# A nanobody against an HNH endonuclease motif protein

The binder covers a surface of helices, strands and loops, where acidic, basic and aromatic side chains mingle. The target is an HNH endonuclease signature motif containing protein from Enterobacteriaceae, possibly a single domain of it. All structures and binding effects here are model predictions, and experiments might disagree.

Target sequence: MTKTQIELEEVRDRLTICSGYEWEIYPKNNRYIVSEYGEIYTTIGKGRILKPSVMKSGYIRYNLENGHEYIHRIVSFTFWGDQTEDGLEVDHIDRNKSNNHYTNLRWVTRKENCNNRGRRSKK

Starting nanobody: QVQLVESGGGLVRPGGSLRLSCAASGSDFKLNILGWYRQAPGKQRELVARILASGSTNYADSVKGRFTISRDNAKNAVYLQMNSLKPEDTAVYYCNAEDQYTPNGDYWGQGTQVTVSS

Modelled complex:
């Protein structure tokens, strides 16, 4: 792991320098590096930027080595930590499902998530 | 609500060292993203170092190998060890905490002056 971790940090740092914004190693699978905007670089093979799928719901999803995962969850796990054991879900603060910048994401209760949606529908 | 207080700034010769400390009150730091920023006269505030809750760190190129950010969640504190200081490091240094529940807002300390001069 030490050799792989050093190599991963070098790739992360290069991505950060080249893009001008932060990239971080995905804590649930260190073969992926995640930008603050929700881009994913895979270190598998020669390495590349992954292409997402836009779901009918409007959520953005990636096919990772161990299955599918939504980018808002990936970004939140990476930058904020995993709070799923506390029964929380990831909320888009501005209600834009395509805006997966980590500052637009927060872990909330289901009730708080529903309140964010409902306020717009009443107007 | 987080309140941040920096300490440890001062005057130091080139090649010297300082350790900045930032203590938080009002809430638990352990889930926050923490950082040190600096602003020299006439310049924009710039990132110096950042540390995630996971312990992952990032540094400005100008300080890599000389500065070390660390956190102590039990004390609600973040630190910046600054070694091999240069006159170009002269600035006001600010502690920063990013909280997912404060939209469009970071918490900032009031700043501590670091002056590197012969």
């Amino acid at each position: 792991m030490t050799k792989t971790q050093i190599e991963l940090e070098e790739v992360r740092d290069r991505l950060t320098i080249c893009s001008g914004y932060e990239w971080e190693i995905y804590p649930k699978n260190n073969r992926y590096i995640v930008s603050e905007y929700g881009e994913i670089y895979t270190t598998i093979g020669k390495g590349r930027i992954l292409k997402p799928s836009v779901m009918k719901s409007g959520y953005i999803r990636y096919n990772l080595e161990n299955g599918h995962e939504y980018i808002h969850r990936i970004v939140s796990f990476t930058f904020w930590g995993d709070q799923t054991e506390d029964g929380l879900e990831v909320d888009h603060i501005d209600r834009n499902k395509s805006n997966n910048h980590y500052t637009n994401l927060r872990w909330v209760t289901r009730k708080e998530n529903c309140n964010n949606r409902g306020r717009r529908s009443k107007k | 609500q987080v309140q941040l207080v920096e300490s440890g700034g001062g005057l130091v010769r080139p090649g010297g060292s300082l350790r900045l400390s930032c203590a938080a009150s009002g809430s638990d730091f352990k889930l926050n993203i923490l950082g040190w920023y600096r602003q020299a006269p006439g310049k924009q505030r710039e990132l110096v170092a950042r540390i995630l809750a996971s312990g992952s760190t990032n540094y400005a190129d100008s300080v890599k190998g000389r500065f070390t950010i660390s956190r102590d969640n039990a004390k609600n504190a973040v630190y910046l060890q600054m070694n091999s200081l240069k006159p170009e490091d002269t600035a006001v240094y600010y502690c920063n905490a990013e909280d997912q529940y404060t939209p469009n807002g970071d918490y900032w300390g009031q700043g501590t002056q670091v002056t590197v001069s012969s």

Numbering is sequential along each chain, with no antibody scheme applied. Substitutions are always in the binder. Each mutant is built on and compared with the template, the best design so far.

## CDR3 and the aromatic patch

The first mutant changes glutamate 98 to isoleucine in CDR3. Glu98 lies against target Tyr102 and hydrogen-bonds to it. Predicted binding is far weaker, and no reliable docking emerges. Isoleucine cannot accept a hydrogen bond, which probably leaves the tyrosine hydroxyl short of a partner.

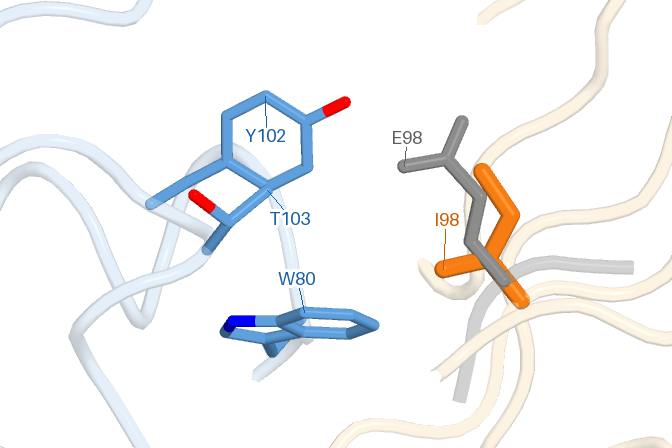
Glutamate 98 to isoleucine near target Trp80, Tyr102 and Thr103, with the old side chain gray, the new one orange and target residues blue. In every panel, a dashed line is a polar contact in that particular model; the description keeps to bonds found in a majority of the models.

Next come isoleucine 33 to phenylalanine, glutamate 98 to arginine and proline 103 to valine. Ile33, in CDR1, nestles against target Phe79, Trp80 and Tyr102; Glu98 bonds to that tyrosine; Pro103, in CDR3, has no lasting contact. The modelled interaction gets much weaker, and the binder's placement becomes uncertain. Crowding and charge reversal are both plausible causes.

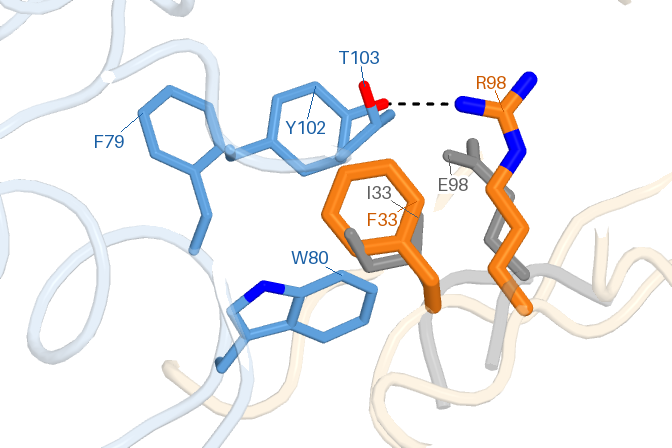
Isoleucine 33 to phenylalanine and glutamate 98 to arginine, with target Phe79, Trp80, Tyr102 and Thr103.

Another mutant combines leucine 31 to glycine, arginine 50 to lysine and tyrosine 101 to phenylalanine. Leu31 (CDR1) touches target Gln83. Arg50 (CDR2) pairs with target Glu22 and hydrogen-bonds to Tyr102. Tyr101 (CDR3) rests on target Arg106 and Trp107, bonding to the latter's backbone. Predicted binding is about the same, so the template stays. Gly31 and Phe101 only graze target Trp80 and Trp107, respectively, while Lys50 keeps just the salt bridge, which may be enough there.

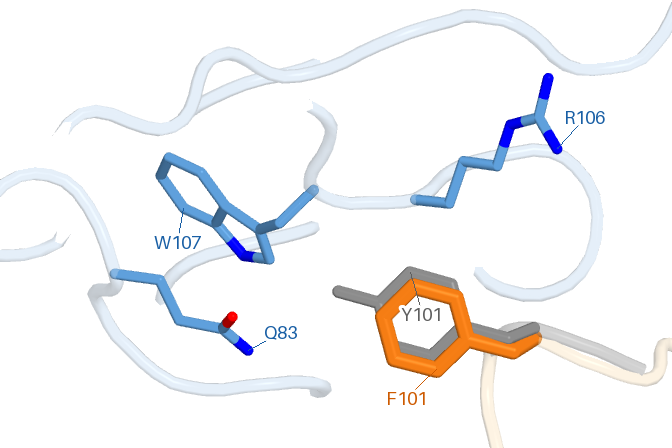
Tyrosine 101 to phenylalanine, with target Gln83, Arg106 and Trp107.

## CDR2 and the acidic patch

Asparagine 58 to arginine replaces a CDR2 residue that hydrogen-bonds to target Glu22 and Glu24. It is predicted to strengthen binding, and Arg58 enters the template. The arginine forms salt bridges with target Asp13, Glu22 and Glu24, and hydrogen bonds with Thr16 and the Trp23 backbone. A long cation among these carboxylates apparently gains more than it loses to repulsion from nearby target Arg12.

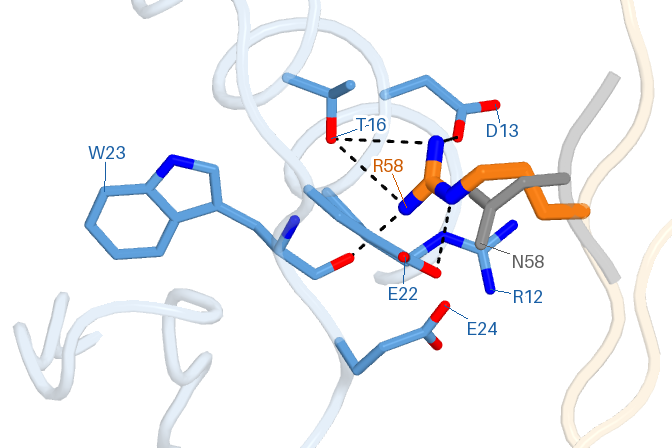
Asparagine 58 to arginine, with target Arg12, Asp13, Thr16, Glu22, Trp23 and Glu24.

Isoleucine 33 to valine, leucine 52 to tyrosine and tyrosine 101 to phenylalanine follow together. Ile33 meets the target's aromatic patch, Leu52 (CDR2) leans on Glu24, and Tyr101 contacts Arg106 and Trp107. The predicted effect is strongly negative, with no dependable complex. Phe101 was tolerated in an earlier combination, so suspicion falls more on the smaller valine or the bulkier tyrosine.

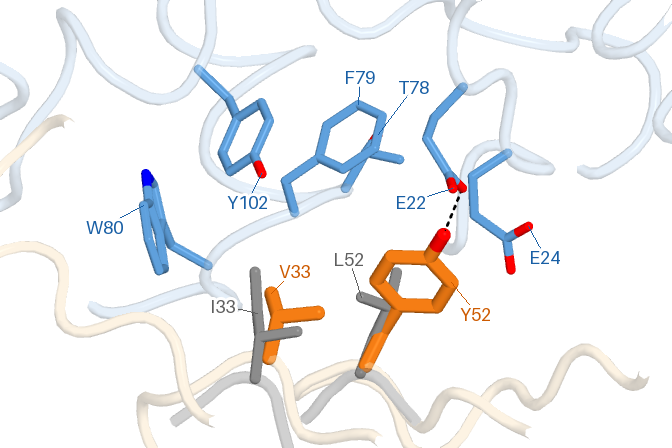
Leucine 52 to tyrosine and isoleucine 33 to valine, with target Glu22, Glu24, Thr78, Phe79, Trp80 and Tyr102.

The next mutant carries arginine 50 to asparagine, leucine 52 to isoleucine and glutamate 98 to glutamine. The old residues engage target Glu22 and Tyr102, Glu24, and Tyr102, respectively. Predicted binding is much weaker, and the binder finds no settled position. Two charges vanish while position 52 changes shape, and their effects cannot be separated.

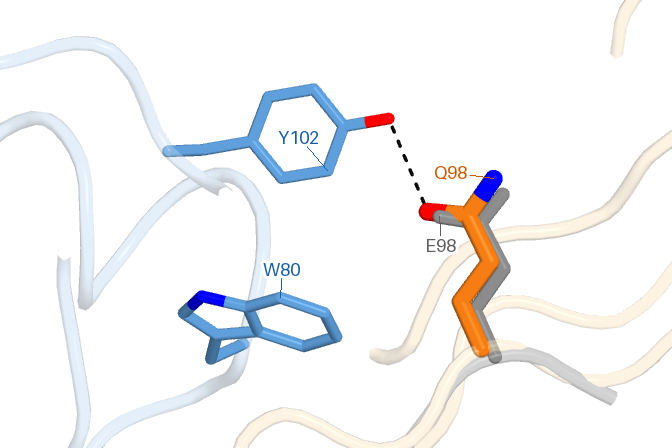
Glutamate 98 to glutamine, with target Trp80 and Tyr102.

Isoleucine 33 to leucine and leucine 52 to proline alter the contacts with the target's aromatic patch and Glu24. The modelled interaction gets far weaker, without a trustworthy docking. Both sites remain nonpolar, suggesting that shape or backbone geometry matters in at least one.

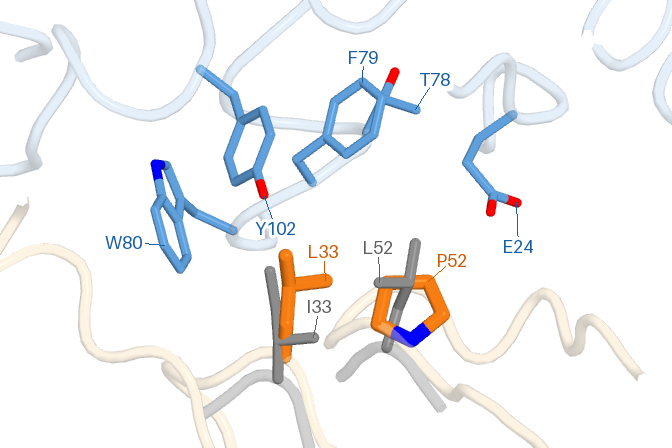
Isoleucine 33 to leucine and leucine 52 to proline, with target Glu24, Thr78, Phe79, Trp80 and Tyr102.

Leucine 52 to tyrosine is now paired with arginine 58 to glutamate. Both old residues meet target Glu24, and Arg58 also bridges Asp13 and Glu22. The pair is predicted to weaken binding greatly, leaving the orientation unresolved. An acid facing acids is a likely cause, though the tyrosine may contribute.

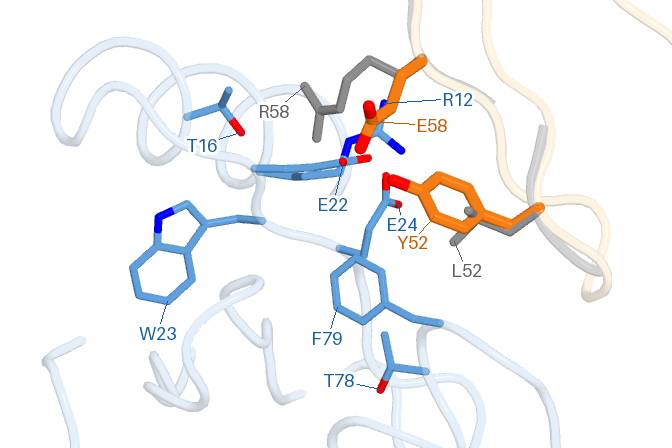
Arginine 58 to glutamate and leucine 52 to tyrosine, overlaid on the template's pose, with target Arg12, Thr16, Glu22, Trp23, Glu24, Thr78 and Phe79.

## Around Trp80 and the rim of the site

This mutant has leucine 31 to phenylalanine and glutamine 100 to valine. Leu31 now only brushes target Trp80 and Gln83. Gln100, in CDR3, lies against target Trp80 and Arg106 and hydrogen-bonds to the Trp107 backbone. Predicted binding is far weaker, and no clear arrangement appears. Valine lacks glutamine's reach and amide, a possible explanation that the second substitution leaves unproven.

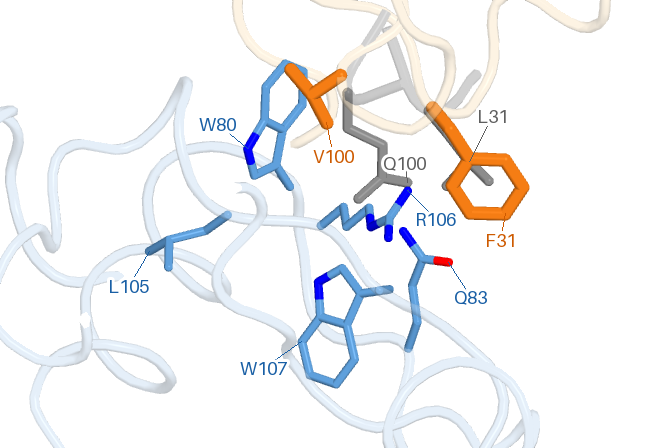
Glutamine 100 to valine and leucine 31 to phenylalanine, overlaid on the template's pose, with target Trp80, Gln83, Leu105, Arg106 and Trp107.

Isoleucine 33 to glycine, serine 56 to arginine and proline 103 to glutamine come next. Ile33 contacts the target's aromatic patch, Ser56 (CDR2) hydrogen-bonds to Arg12 and Glu24, and Pro103 has no regular partner. The predicted effect is sharply negative, and the docking is unreliable. Glycine may leave a cavity, and arginine may repel target Arg12.

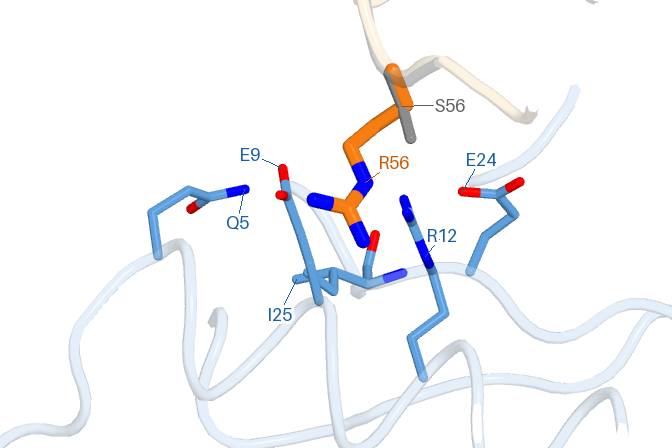
Serine 56 to arginine, overlaid on the template's pose, with target Gln5, Glu9, Arg12, Glu24 and Ile25.

Leucine 31 to tyrosine is joined by serine 54 to threonine in CDR2. Leu31 skims target Trp80 and Gln83, while Ser54 has no persistent contact. The modelled interaction gets stronger, and both substitutions are carried forward. Tyr31 rests against target Gln83 and hydrogen-bonds to Asp86, Thr54 meets Pro27, and binder Arg50 sits more snugly against Glu22. The added hydroxyl and methyl group could each help.

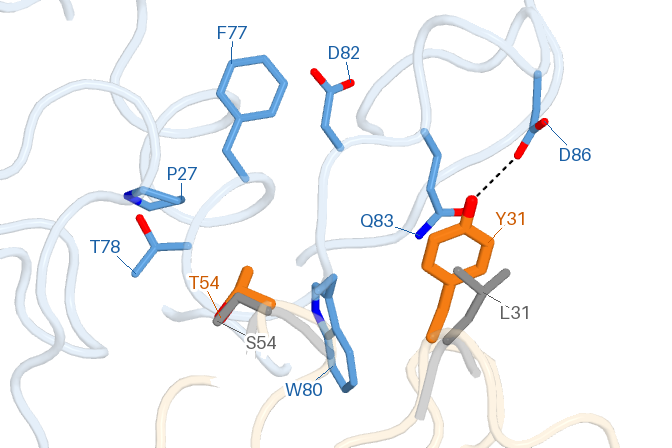
Leucine 31 to tyrosine and serine 54 to threonine, with target Pro27, Phe77, Thr78, Trp80, Asp82, Gln83 and Asp86.

Threonine 54 to isoleucine enlarges the residue touching target Pro27. Predicted binding is essentially unchanged, and threonine stays. Ile54 also reaches target Thr78, but binder Thr57 loses a backbone hydrogen bond to target Arg12, perhaps cancelling the gain.

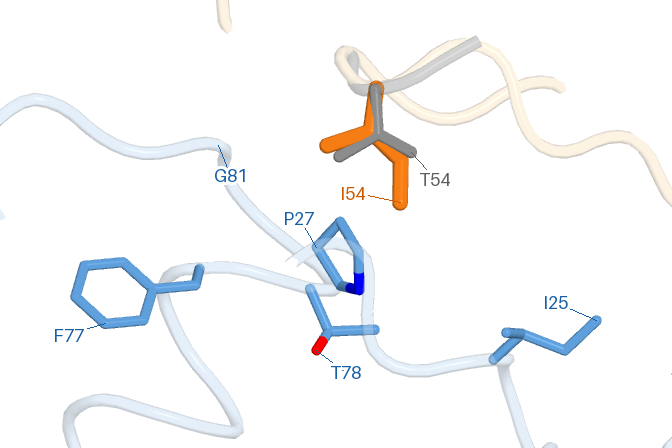
Threonine 54 to isoleucine, with target Ile25, Pro27, Phe77, Thr78 and Gly81.

## The polar contacts of CDR2 and CDR3

Arginine 50 to serine and glutamine 100 to valine replace the partners of target Glu22 and Tyr102 on one side and of Trp80, Arg106 and Trp107 on the other. Together they are predicted to weaken binding severely, with no convincing complex. Either short side chain could fail to reach the old partners.

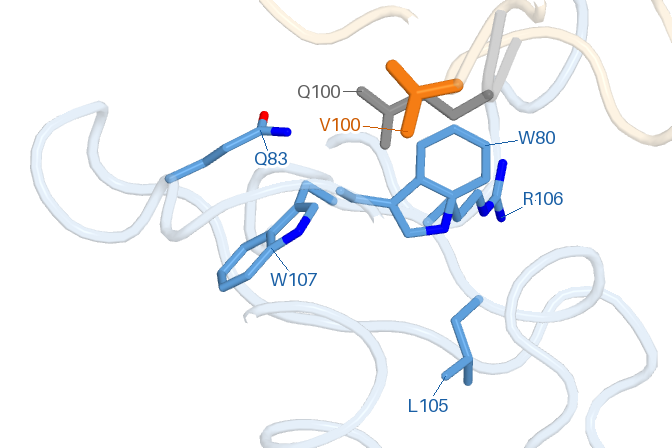
Glutamine 100 to valine, with target Trp80, Gln83, Leu105, Arg106 and Trp107.

Arginine 58 to glutamate, alone this time, changes the residue bridging target Asp13, Glu22 and Glu24. Predicted binding is much weaker. Glu58 sits near the like charge of target Glu22, its salt bridges gone, and binder Arg50 fits less closely there. With arginine ahead of both asparagine and glutamate, this site appears to favor positive charge.

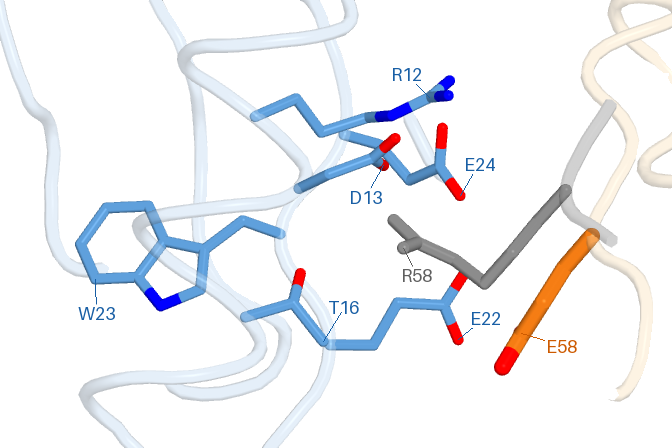
Arginine 58 to glutamate, with target Arg12, Asp13, Thr16, Glu22, Trp23 and Glu24.

## Across the three loops

Aspartate 28 to glycine, alanine 53 to proline and threonine 102 to asparagine alter CDR1, CDR2 and CDR3 in turn. Ala53 lightly touches target Trp80; the others have no stable contact. The predicted effect is positive, and all three join the template. Pro53 settles against Trp80, while Gly28 and Asn102 still lack steady partners. Proline's ring may suit the indole and stiffen the loop, but its share of the gain is not isolated.

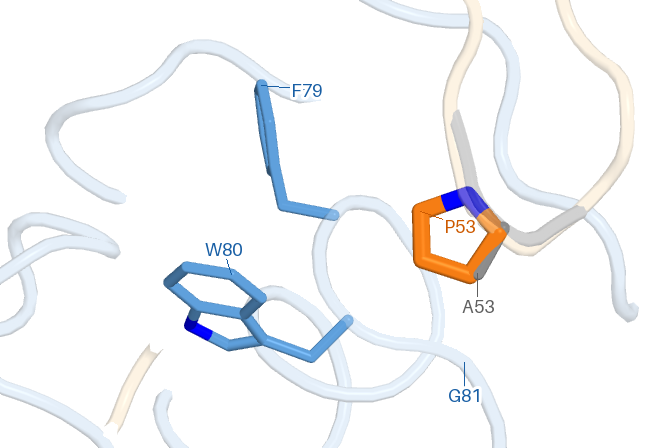
Alanine 53 to proline, with target Phe79, Trp80 and Gly81.

Another mutant brings tyrosine 31 to arginine, serine 56 to aspartate and tyrosine 101 to glutamine. Tyr31 engages target Gln83 and Asp86, Ser56 bonds to Arg12 and Glu24, and Tyr101 lies on Arg106 and Trp107. The modelled interaction gets weaker. Arg31 forms a salt bridge with target Asp86, and binder Gln100 gains contact with Trp107. However, Asp56 merely grazes target Ile25, and Gln101 keeps only the bond to the Trp107 backbone. The losses seem to outweigh the gains.

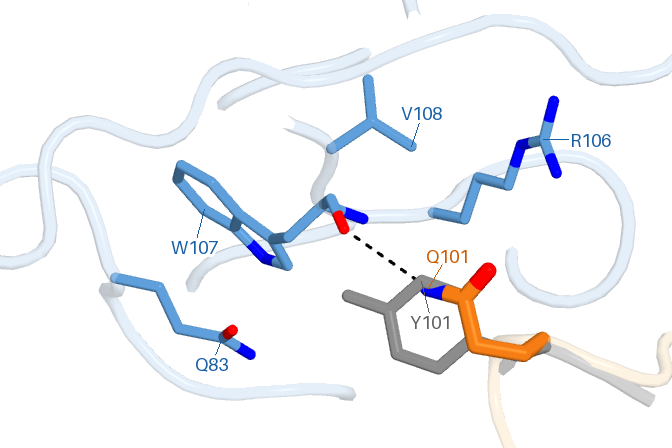
Tyrosine 101 to glutamine, with target Gln83, Arg106, Trp107 and Val108.

Threonine 54 to isoleucine returns with proline 103 to glutamine. Thr54 touches target Pro27, and Pro103 has no consistent contact. The predicted effect is neutral, and neither is kept. Ile54 again adds target Thr78 as the Thr57 bond to Arg12 disappears, and Gln103 just brushes target Arg106, apparently too little to matter.

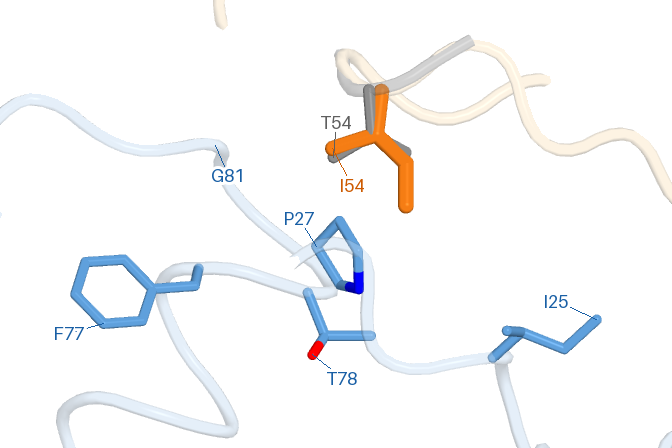
Threonine 54 to isoleucine, with target Ile25, Pro27, Phe77, Thr78 and Gly81.

Leucine 52 to isoleucine shifts a branch point in the side chain lying against target Glu24. Predicted binding is far weaker. Ile52 still touches Glu24, so the contacts do not explain the drop. Since every mutant replacing Leu52 fares poorly, leucine's exact shape may matter.

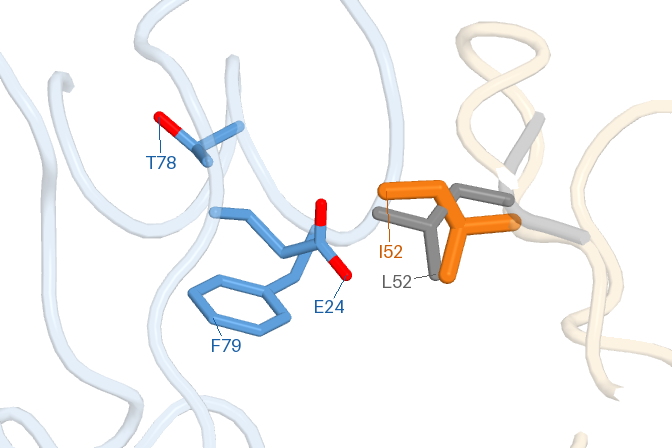
Leucine 52 to isoleucine, with target Glu24, Thr78 and Phe79.

## The resulting design

The best design carries Gly28, Tyr31, Pro53, Thr54, Arg58 and Asn102. Its predicted binding is far stronger than the starting nanobody's, and its interface is modelled with confidence, including a salt bridge from framework Lys64 to target Asp13.

Final nanobody: QVQLVESGGGLVRPGGSLRLSCAASGSGFKYNILGWYRQAPGKQRELVARILPTGSTRYADSVKGRFTISRDNAKNAVYLQMNSLKPEDTAVYYCNAEDQYNPNGDYWGQGTQVTVSS

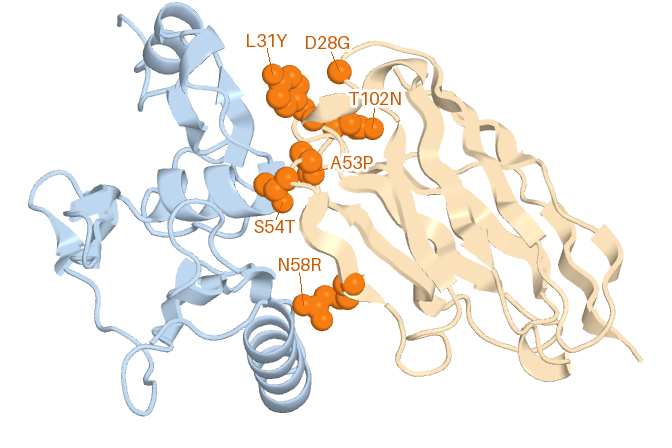
The final complex, with the target pale blue, the binder pale orange and side chains that differ from the start as orange spheres.

## What this target wants

The predictions favor positive charge facing target Asp13, Glu22 and Glu24: arginine at binder position 58, and arginine or possibly lysine at 50. They favor Leu52 against target Glu24, and Glu98 as a hydrogen-bond acceptor for target Tyr102.

Combined substitutions give less direct support to the rest. They point to Ile33 and Pro53 against the target's aromatic patch, Gln100 and an aromatic residue at 101 beside Arg106 and Trp107, Tyr31 reaching Asp86, and the small hydroxyl of Ser56 near Arg12 and Glu24. Position 54 accepts threonine or isoleucine.

The clearest things to avoid, by these predictions, are glutamate at 58 and isoleucine at 52 or 98. Every mutant that replaces Ile33 or Gln100, or removes the charge at 50, also has much weaker predicted binding, although always alongside other substitutions.